# Reading the interface of a minibinder against a death-on-curing toxin

The target is a death-on-curing family toxin from a type II toxin-antitoxin system of Pseudomonadota, possibly a single domain of the protein.

Target sequence: MARLRNLAAHAKPDIADLAAAYAFGLARHHGFNDGNKRTAWVIARLFLSNNSYRLNANPIDAVKTMEALASGAIEEKELGQWFRNRLLKV

The site is a largely helical surface, where hydrophobic side chains lie alongside histidines, asparagines and arginines. Facing it is a 67-residue minibinder that presents two helices and the loop between them.

Starting design: SRRIAALLDRLQELAERLDALGFDPGDLDPKHYGPPAVRPLEEIARVLPELPRLRAEAAAEEAARSQ

A model of the two together, with the target as the first chain:
């Protein structure tokens, strides 16, 4: 069980996983505040744009998601799925 | 990893510079922010590809340590 989960945790990340890594890392970096949530969002959007993706999410949905991240209601993998469900290839 | 932490520090610093210029993540057009946003945006674009590399390096180091 634990070995199988550890192997799965080392799986190669896709674009959505990387966007989540940047957003999660920045949002949790030096603690949560509105500035950290905003910078995490900026970097995630720029990352996706540089990789030829648009994000299909309105600002209210984005704020709710960043608040859930800050509260611990979601973690990095769940954030990755959130991005994956909303990516539009350009 | 220390390299990943340094990358996140740099990105946060650059994003804070953009935030001070009024950068809106819903509007990525550099024309809307003028010349002061150009250098932060170029630097972000330059450093963003490093995360996959650094995560791969960290995973390889962890795998070697677990042997």
């Amino acid at each position: 069980m634990a070995r199988l989960r550890n192997l799965a945790a080392h799986a190669k990340p896709d674009i959505a996983d990387l966007a989540a890594a940047y957003a999660f890392g920045l949002a949790r970096h030096h603690g949560f505040n509105d500035g950290n949530k905003r910078t995490a969002w900026v970097i995630a959007r720029l990352f996706l744009s540089n990789n030829s993706y648009r994000l299909n999410a309105n600002p209210i949905d984005a704020v709710k998601t960043m608040e859930a991240l800050a509260s611990g209601a979601i973690e990095e993998k769940e954030l990755g799925q959130w991005f994956r469900n909303r990516l539009l290839k350009v | 990893s220390r390299r990943i932490a340094a990358l996140l520090d740099r990105l946060q610093e650059l994003a804070e510079r953009l935030d001070a210029l009024g950068f809106d993540p819903g509007d990525l057009d550099p024309k809307h922010y003028g010349p002061p946003a150009v250098r932060p945006l170029e630097e972000i674009a330059r450093v963003l590809p490093e995360l996959p590399r650094l995560r791969a390096e960290a995973a390889a180091e962890e795998a070697a340590r677990s042997q």

Every structure and binding outcome here is a computer prediction, not a measurement. Each mutant is made from the current lead, initially the starting design, and compared with it. All replacements are in the binder.

## 1. Gln12→Met

Q: Gln12, in helix 1, hydrogen-bonds to target Asn36. What happens with methionine?

A: The ranking hardly moves. Met12 rests against target His29 and Thr39, and this packing may offset the lost bond. Glutamine stays.

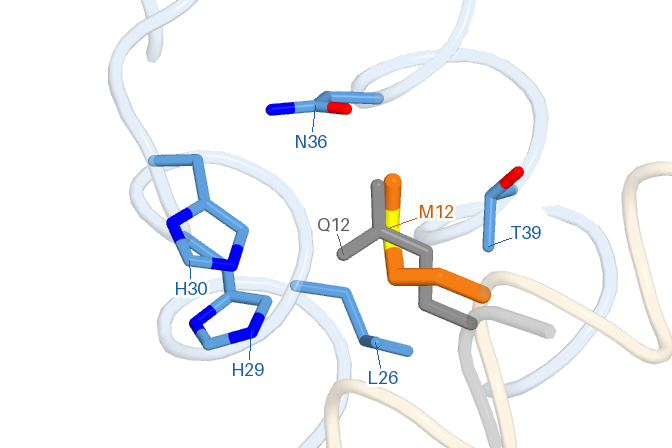
Gln12→Met, with the old side chain gray, the new one orange, and target residues including His29, Asn36 and Thr39 blue. Here and below, any dashes link polar atoms that lie close in one sampled model; only those that persist from model to model count as bonds in the text.

## 2. Leu41→Pro

Q: Leu41, in helix 2, leans on target Leu46. How does proline fare?

A: It ranks far worse, and no reliable bound arrangement emerges. Proline probably distorts the helix while withdrawing a hydrophobic contact.

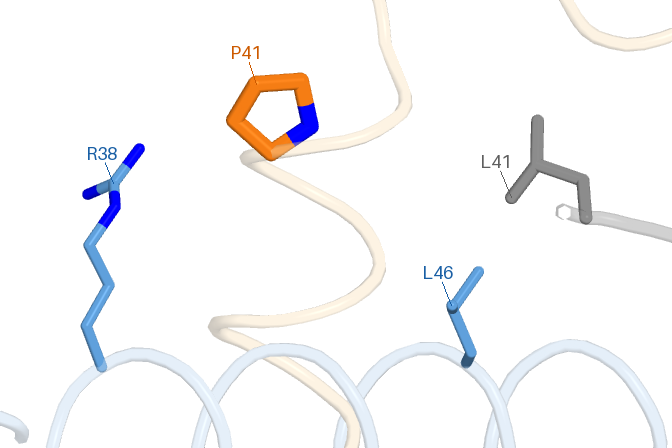
Leu41→Pro near target Arg38 and Leu46.

## 3. Leu41→Phe

Q: What if phenylalanine replaces that same leucine beside target Leu46?

A: The prediction is about level, so leucine remains. Phe41 still meets target Leu46, although binder Asp9 stops packing against target His29. The position seems to accept another large hydrophobic side chain.

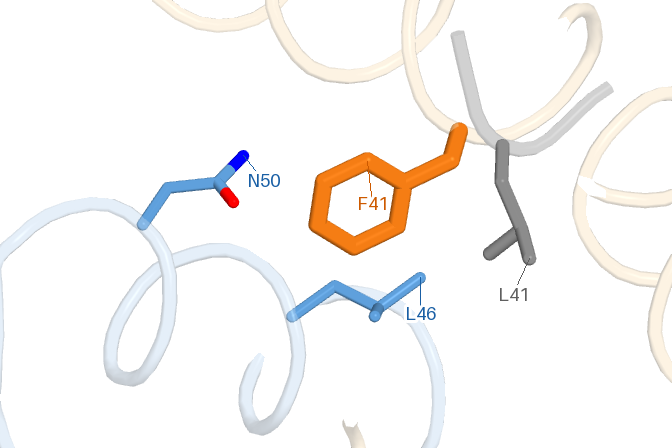
Leu41→Phe with target Leu46 and Asn50.

## 4. Leu51→Asp

Q: Leu51, in helix 2, lies against target Tyr22 and hydrogen-bonds to it through the binder backbone. What does aspartate do?

A: It is predicted to impair binding severely. The binder cannot be placed with confidence, plausibly because a charge that prefers water replaces the nonpolar cover on the tyrosine ring.

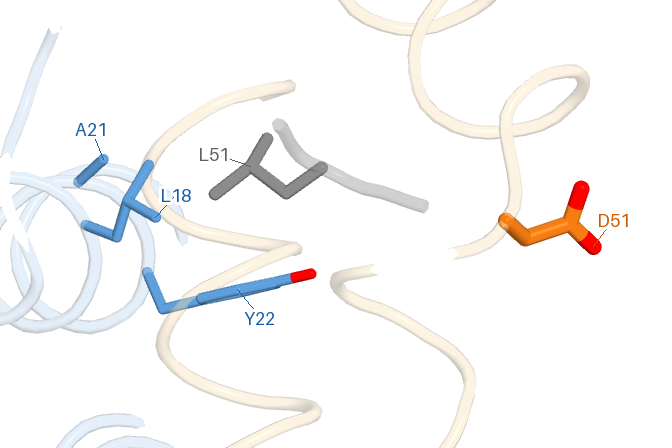
Leu51→Asp beside target Leu18, Ala21 and Tyr22.

## 5. Leu8→Lys and Leu11→Ile

Q: In helix 1, Leu8 touches target Gly25 and Leu26, while Leu11 touches target Tyr22 and Ile43. What follows from replacing both?

A: The mutant comes out far behind, with no dependable pose. Lysine may bury a charge, and isoleucine, branched near the backbone, may fit poorly. Their effects cannot be separated.

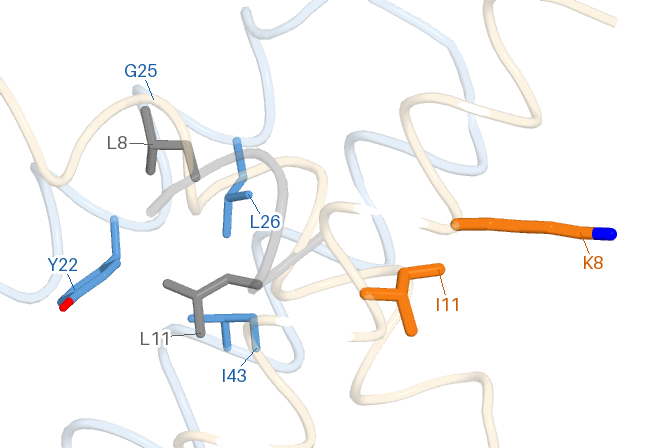
Leu8→Lys and Leu11→Ile with target Tyr22, Gly25, Leu26 and Ile43.

## 6. Asp19→Leu

Q: Asp19, in helix 1, packs against target Arg38 and forms a salt bridge with it. How does leucine compare?

A: It ranks better and becomes the current lead. Leu19 keeps touching target Arg38 and also reaches Thr39 and Val42. Broader nonpolar packing apparently outweighs the salt bridge, whose partners must give up some water to pair.

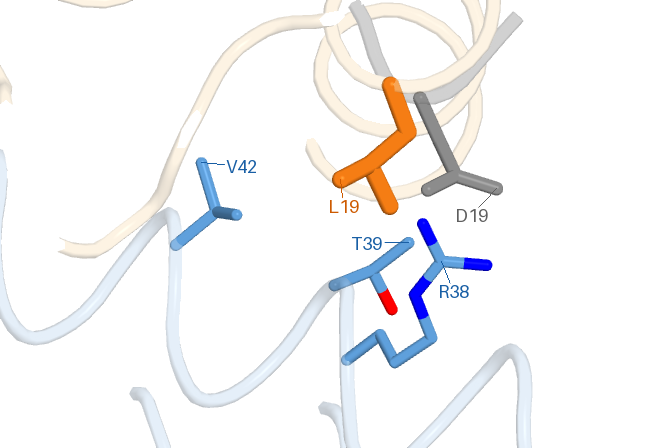
Asp19→Leu beside target Arg38, Thr39 and Val42.

## 7. Leu51→Met

Q: Leu51 now touches target Ala21 as well as Tyr22, and keeps its backbone hydrogen bond. What about methionine here?

A: The mutant ranks far worse, and its placement is uncertain. Since aspartate also fares badly, leucine's branched shape probably matters along with its hydrophobicity.

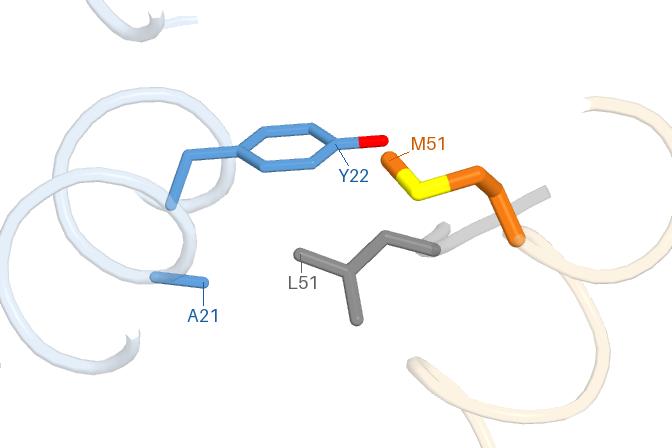
Leu51→Met with target Ala21 and Tyr22.

## 8. Arg55→Lys

Q: Arg55, in helix 2, contacts target Ala21 and forms a salt bridge with target Glu76. What changes with lysine?

A: Predicted binding is greatly impaired, and no convincing complex forms. Lysine keeps the charge, so arginine's longer reach or broad, flat guanidinium group may be what counts.

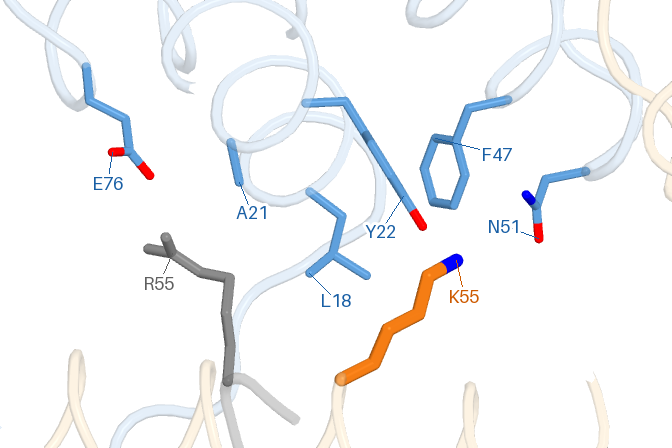
Arg55→Lys with target residues including Ala21, Tyr22 and Glu76.

## 9. Leu8→Tyr

Q: Leu8 now sits against target Gly25, Leu26 and His29. Where does tyrosine rank?

A: It comes out ahead in the prediction and joins Leu19 in the current lead. Tyr8 touches the same residues. Its flat ring may better cover the space left open by glycine's lack of a side chain.

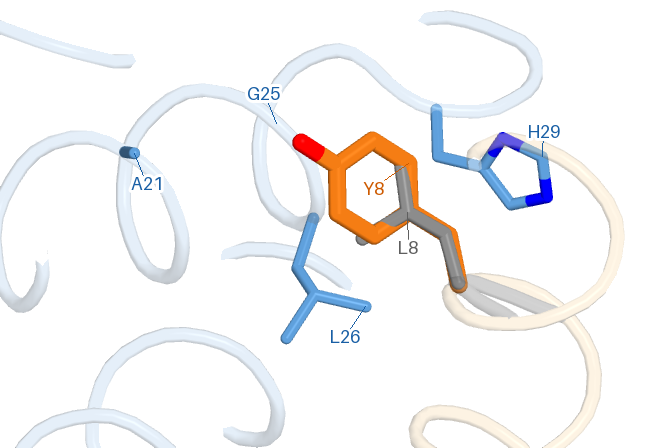
Leu8→Tyr near target Ala21, Gly25, Leu26 and His29.

## 10. Gln12→Asn

Q: Gln12 hydrogen-bonds to target Asn36 and rests on target Thr39. Does a shorter amide make a difference?

A: Very little in the ranking, and glutamine is kept. Asn12 hydrogen-bonds to target Thr39 instead, so one polar contact seems to stand in for another.

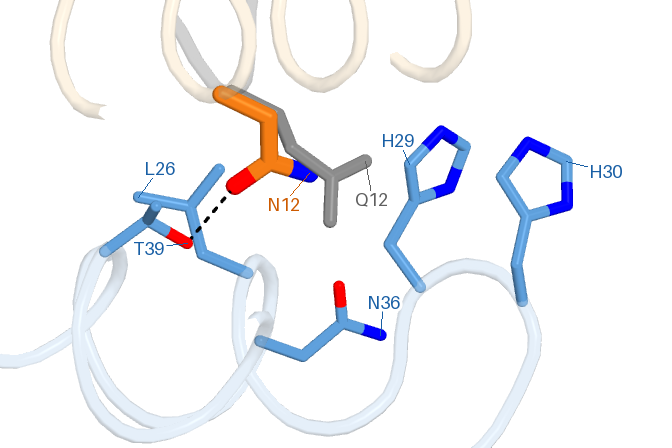
Gln12→Asn with target residues including Asn36 and Thr39.

## 11. Lys31→Arg and Pro40→Leu

Q: Neither Lys31, in the loop, nor Pro40, in helix 2, touches the target consistently. What comes of replacing them together?

A: The pair is predicted to improve binding, and both enter the current lead. Neither new residue makes a lasting target contact, so contacts do not explain the gain. Removing proline might steady the helix, but neither replacement can be credited alone.

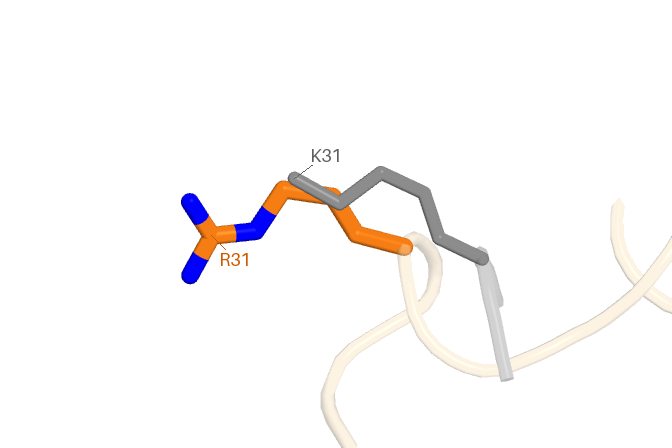
Lys31→Arg, with no target residue near enough to draw.

## 12. Phe23→Met

Q: Phe23, in the loop, presses against target Val42. How does methionine do there?

A: It ranks worse. Met23 has no stable target contact, and binder Pro25 loses target Trp41, although binder Leu28 gains target Leu46. The rigid ring probably helps seat the loop.

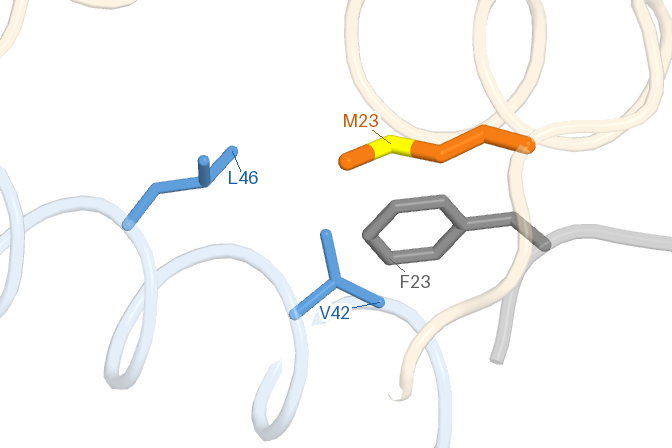
Phe23→Met beside target Val42 and Leu46.

## 13. Asp9→Leu

Q: Asp9, in helix 1, hydrogen-bonds to target His29 and His30 and packs against the former. What is the effect of leucine?

A: The two designs roughly tie, and aspartate stays. Leu9 retains the packing without the hydrogen bonds, while binder Leu11 loses target Leu26. Those bonds appear dispensable, at least with leucine here.

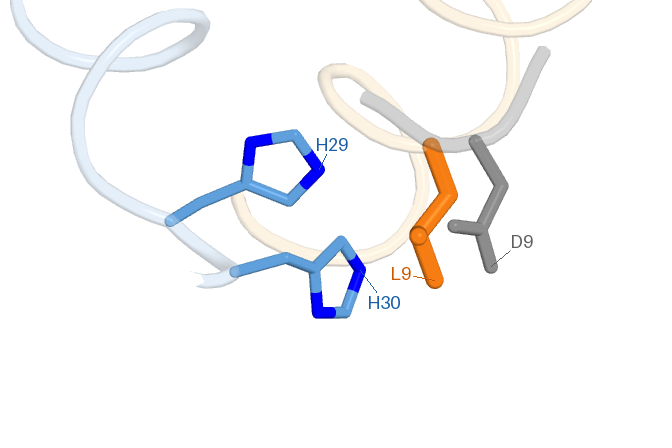
Asp9→Leu with target His29 and His30.

## 14. Phe23→Met and Pro52→Met

Q: Phe23 touches target Val42, and Pro52, in helix 2, touches target Leu18. What if both become methionine?

A: This mutant comes out behind. Met52 spreads across target Leu18, Ala21 and Tyr22, and new hydrogen bonds appear elsewhere. However, Met23 disengages, and binder Leu11, Pro25 and Leu48 lose target Tyr22, Trp41 and Leu46, respectively. Phe23→Met ranks worse alone, so it may account for the decline.

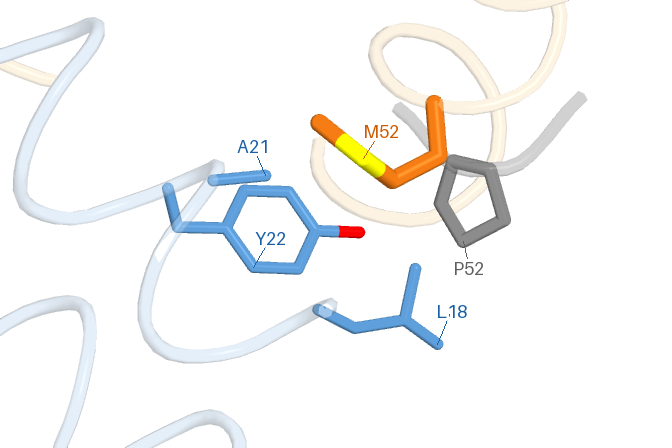
Pro52→Met near target Leu18, Ala21 and Tyr22.

## 15. Glu13→Asp

Q: Glu13, in helix 1, has no regular partner on the target. Does shortening it matter?

A: The prediction is essentially unchanged, and the current lead stands. Asp13 also lacks a steady contact, consistent with a position outside the interface.

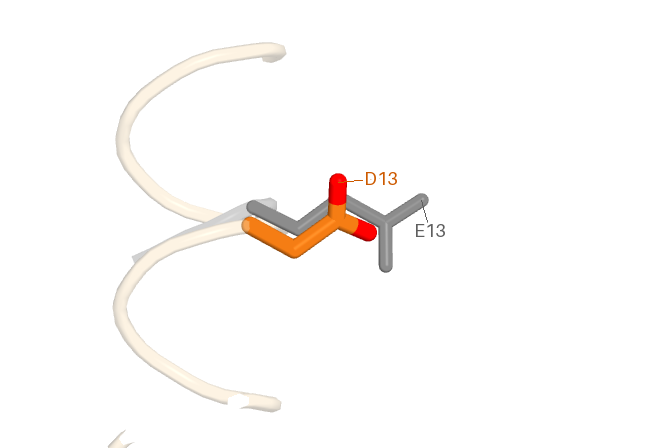
Glu13→Asp, with no target residue within drawing range.

## 16. Asp9→His and Pro52→Ile

Q: Asp9 bonds to target His29 and His30, while Pro52 meets target Leu18. How do histidine and isoleucine fare in their places?

A: They rank far worse, leaving no trustworthy pose. The new histidine could crowd the target's histidines, or branched isoleucine could fit badly at position 52. Either or both may be responsible.

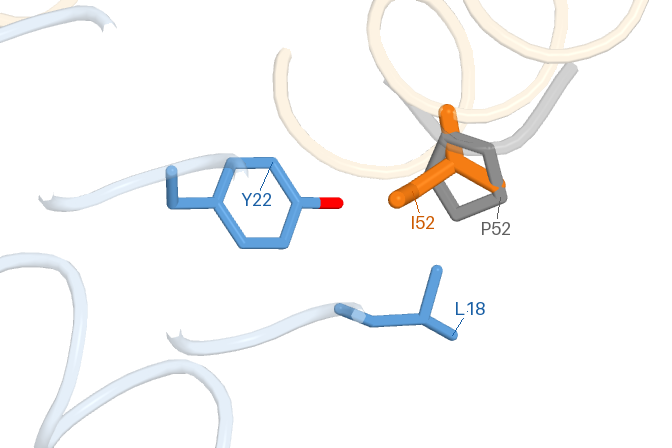
Pro52→Ile with target Leu18 and Tyr22.

## 17. Leu18→Phe

Q: The binder's own Leu18, in helix 1, only grazes target Val42 and Leu46. What does phenylalanine bring?

A: It falls far behind in the prediction. Phe18 merely brushes target Val42, and binder Pro25 loses target Trp41 and Val42, though binder Leu28 gains target Leu46. The bulkier ring may push the loop out of position.

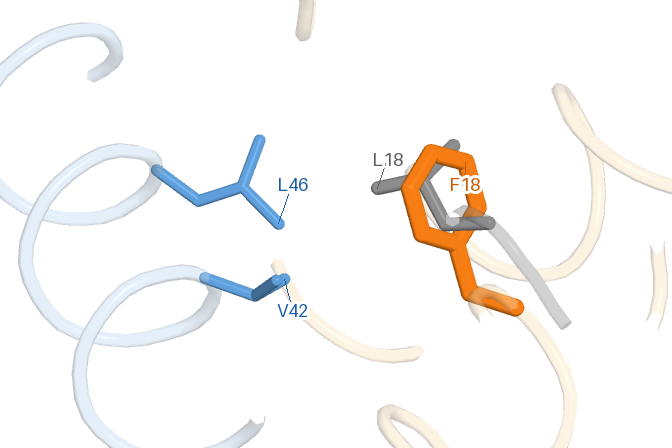
Binder Leu18→Phe near target Val42 and Leu46.

## 18. Pro52→Gly

Q: Pro52 still rests on target Leu18. What happens with glycine, which has no side chain?

A: Binding is predicted to improve, making this the current lead. The Gly52 backbone hydrogen-bonds to target Tyr22, and binder Arg55 now packs against that ring. Meanwhile, binder Leu11 loses contact with the tyrosine, and binder Leu48 loses both its backbone bond to it and its contact with target Leu46. Glycine offers the backbone NH that proline lacks without adding bulk, which may let helix 2 settle around the tyrosine.

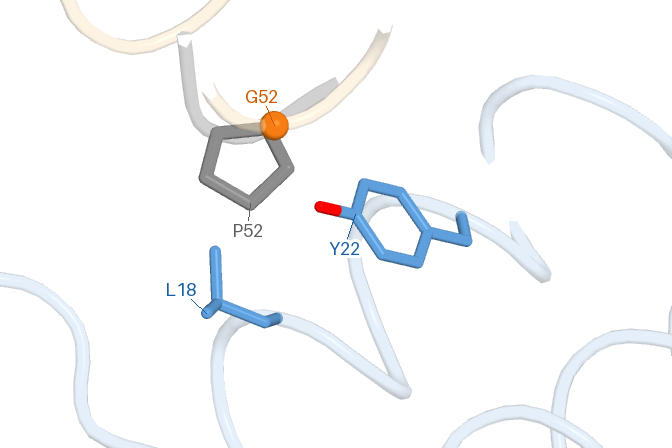
Pro52→Gly beside target Leu18 and Tyr22.

## 19. Phe23→Met

Q: With Gly52 in place, Phe23 still contacts target Val42. How does methionine compare in this setting?

A: Again it ranks worse. Met23 makes no persistent contact, and binder Pro25 loses target Trp41. Binder Tyr8 gains a hydrogen bond to the backbone of target Ala21, and binder Leu28 gains target Leu46, but these apparently cannot make up for a poorly seated loop.

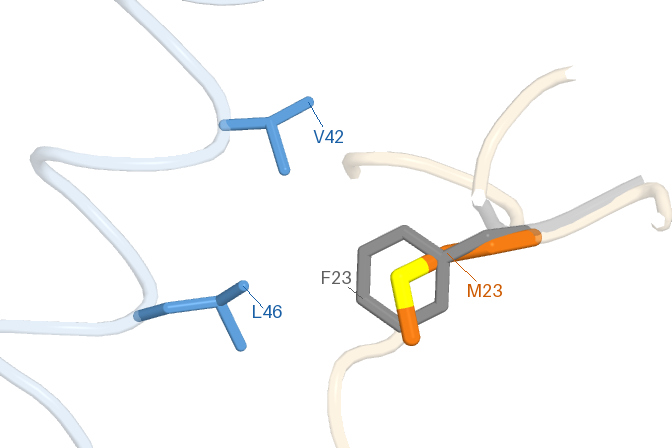
Phe23→Met with target Val42 and Leu46.

## The best design and what the target wants

Mutant 18 is the best overall, carrying Leu8→Tyr, Asp19→Leu, Lys31→Arg, Pro40→Leu and Pro52→Gly. It ranks far better than the start, and its interface is predicted with confidence.

Final design: SRRIAALYDRLQELAERLLALGFDPGDLDPRHYGPPAVRLLEEIARVLPELGRLRAEAAAEEAARSQ

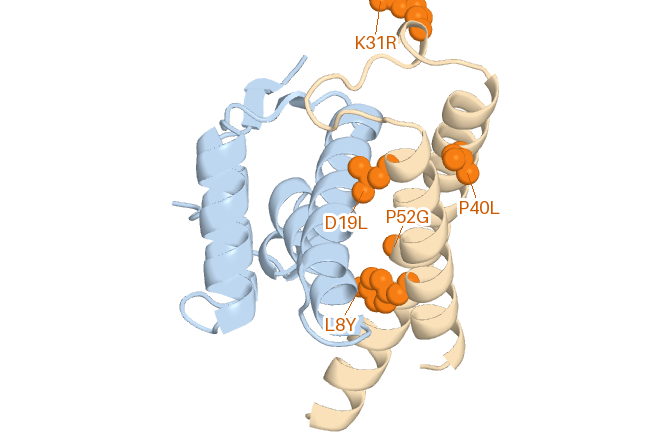
The final complex, with the target pale blue, the binder pale orange, and side chains that differ from the start as orange spheres.

Along helix 1, the predictions favor a mostly nonpolar face: tyrosine at position 8 over target Gly25, Leu26 and His29, and leucine at 19 against target Arg38 and Val42. Between them, binder Leu11 and Ala15 cover target Ile43. Positions 9 and 12 supply hydrogen bonds, but each tolerates a nonpolar substitute.

In the loop, they favor phenylalanine at 23 on target Val42, with binder Pro25 held against target Trp41. Binder Arg31 and Leu40 are favored when introduced together, despite lacking steady contacts.

Along helix 2, hydrophobic side chains at 41, 44 and 48 cover target Ile43, Leu46 and Phe47. Around target Tyr22 the predicted preferences are narrow: leucine at 51, glycine at 52 and arginine at 55.

The predictions disfavor proline at binder position 41, phenylalanine at 18, methionine at 23 or 51, aspartate at 51 and lysine at 55, as well as the pairs Lys8 with Ile11 and His9 with Ile52. At this site, preserving charge or hydrophobicity is often not enough, and shape appears to matter too.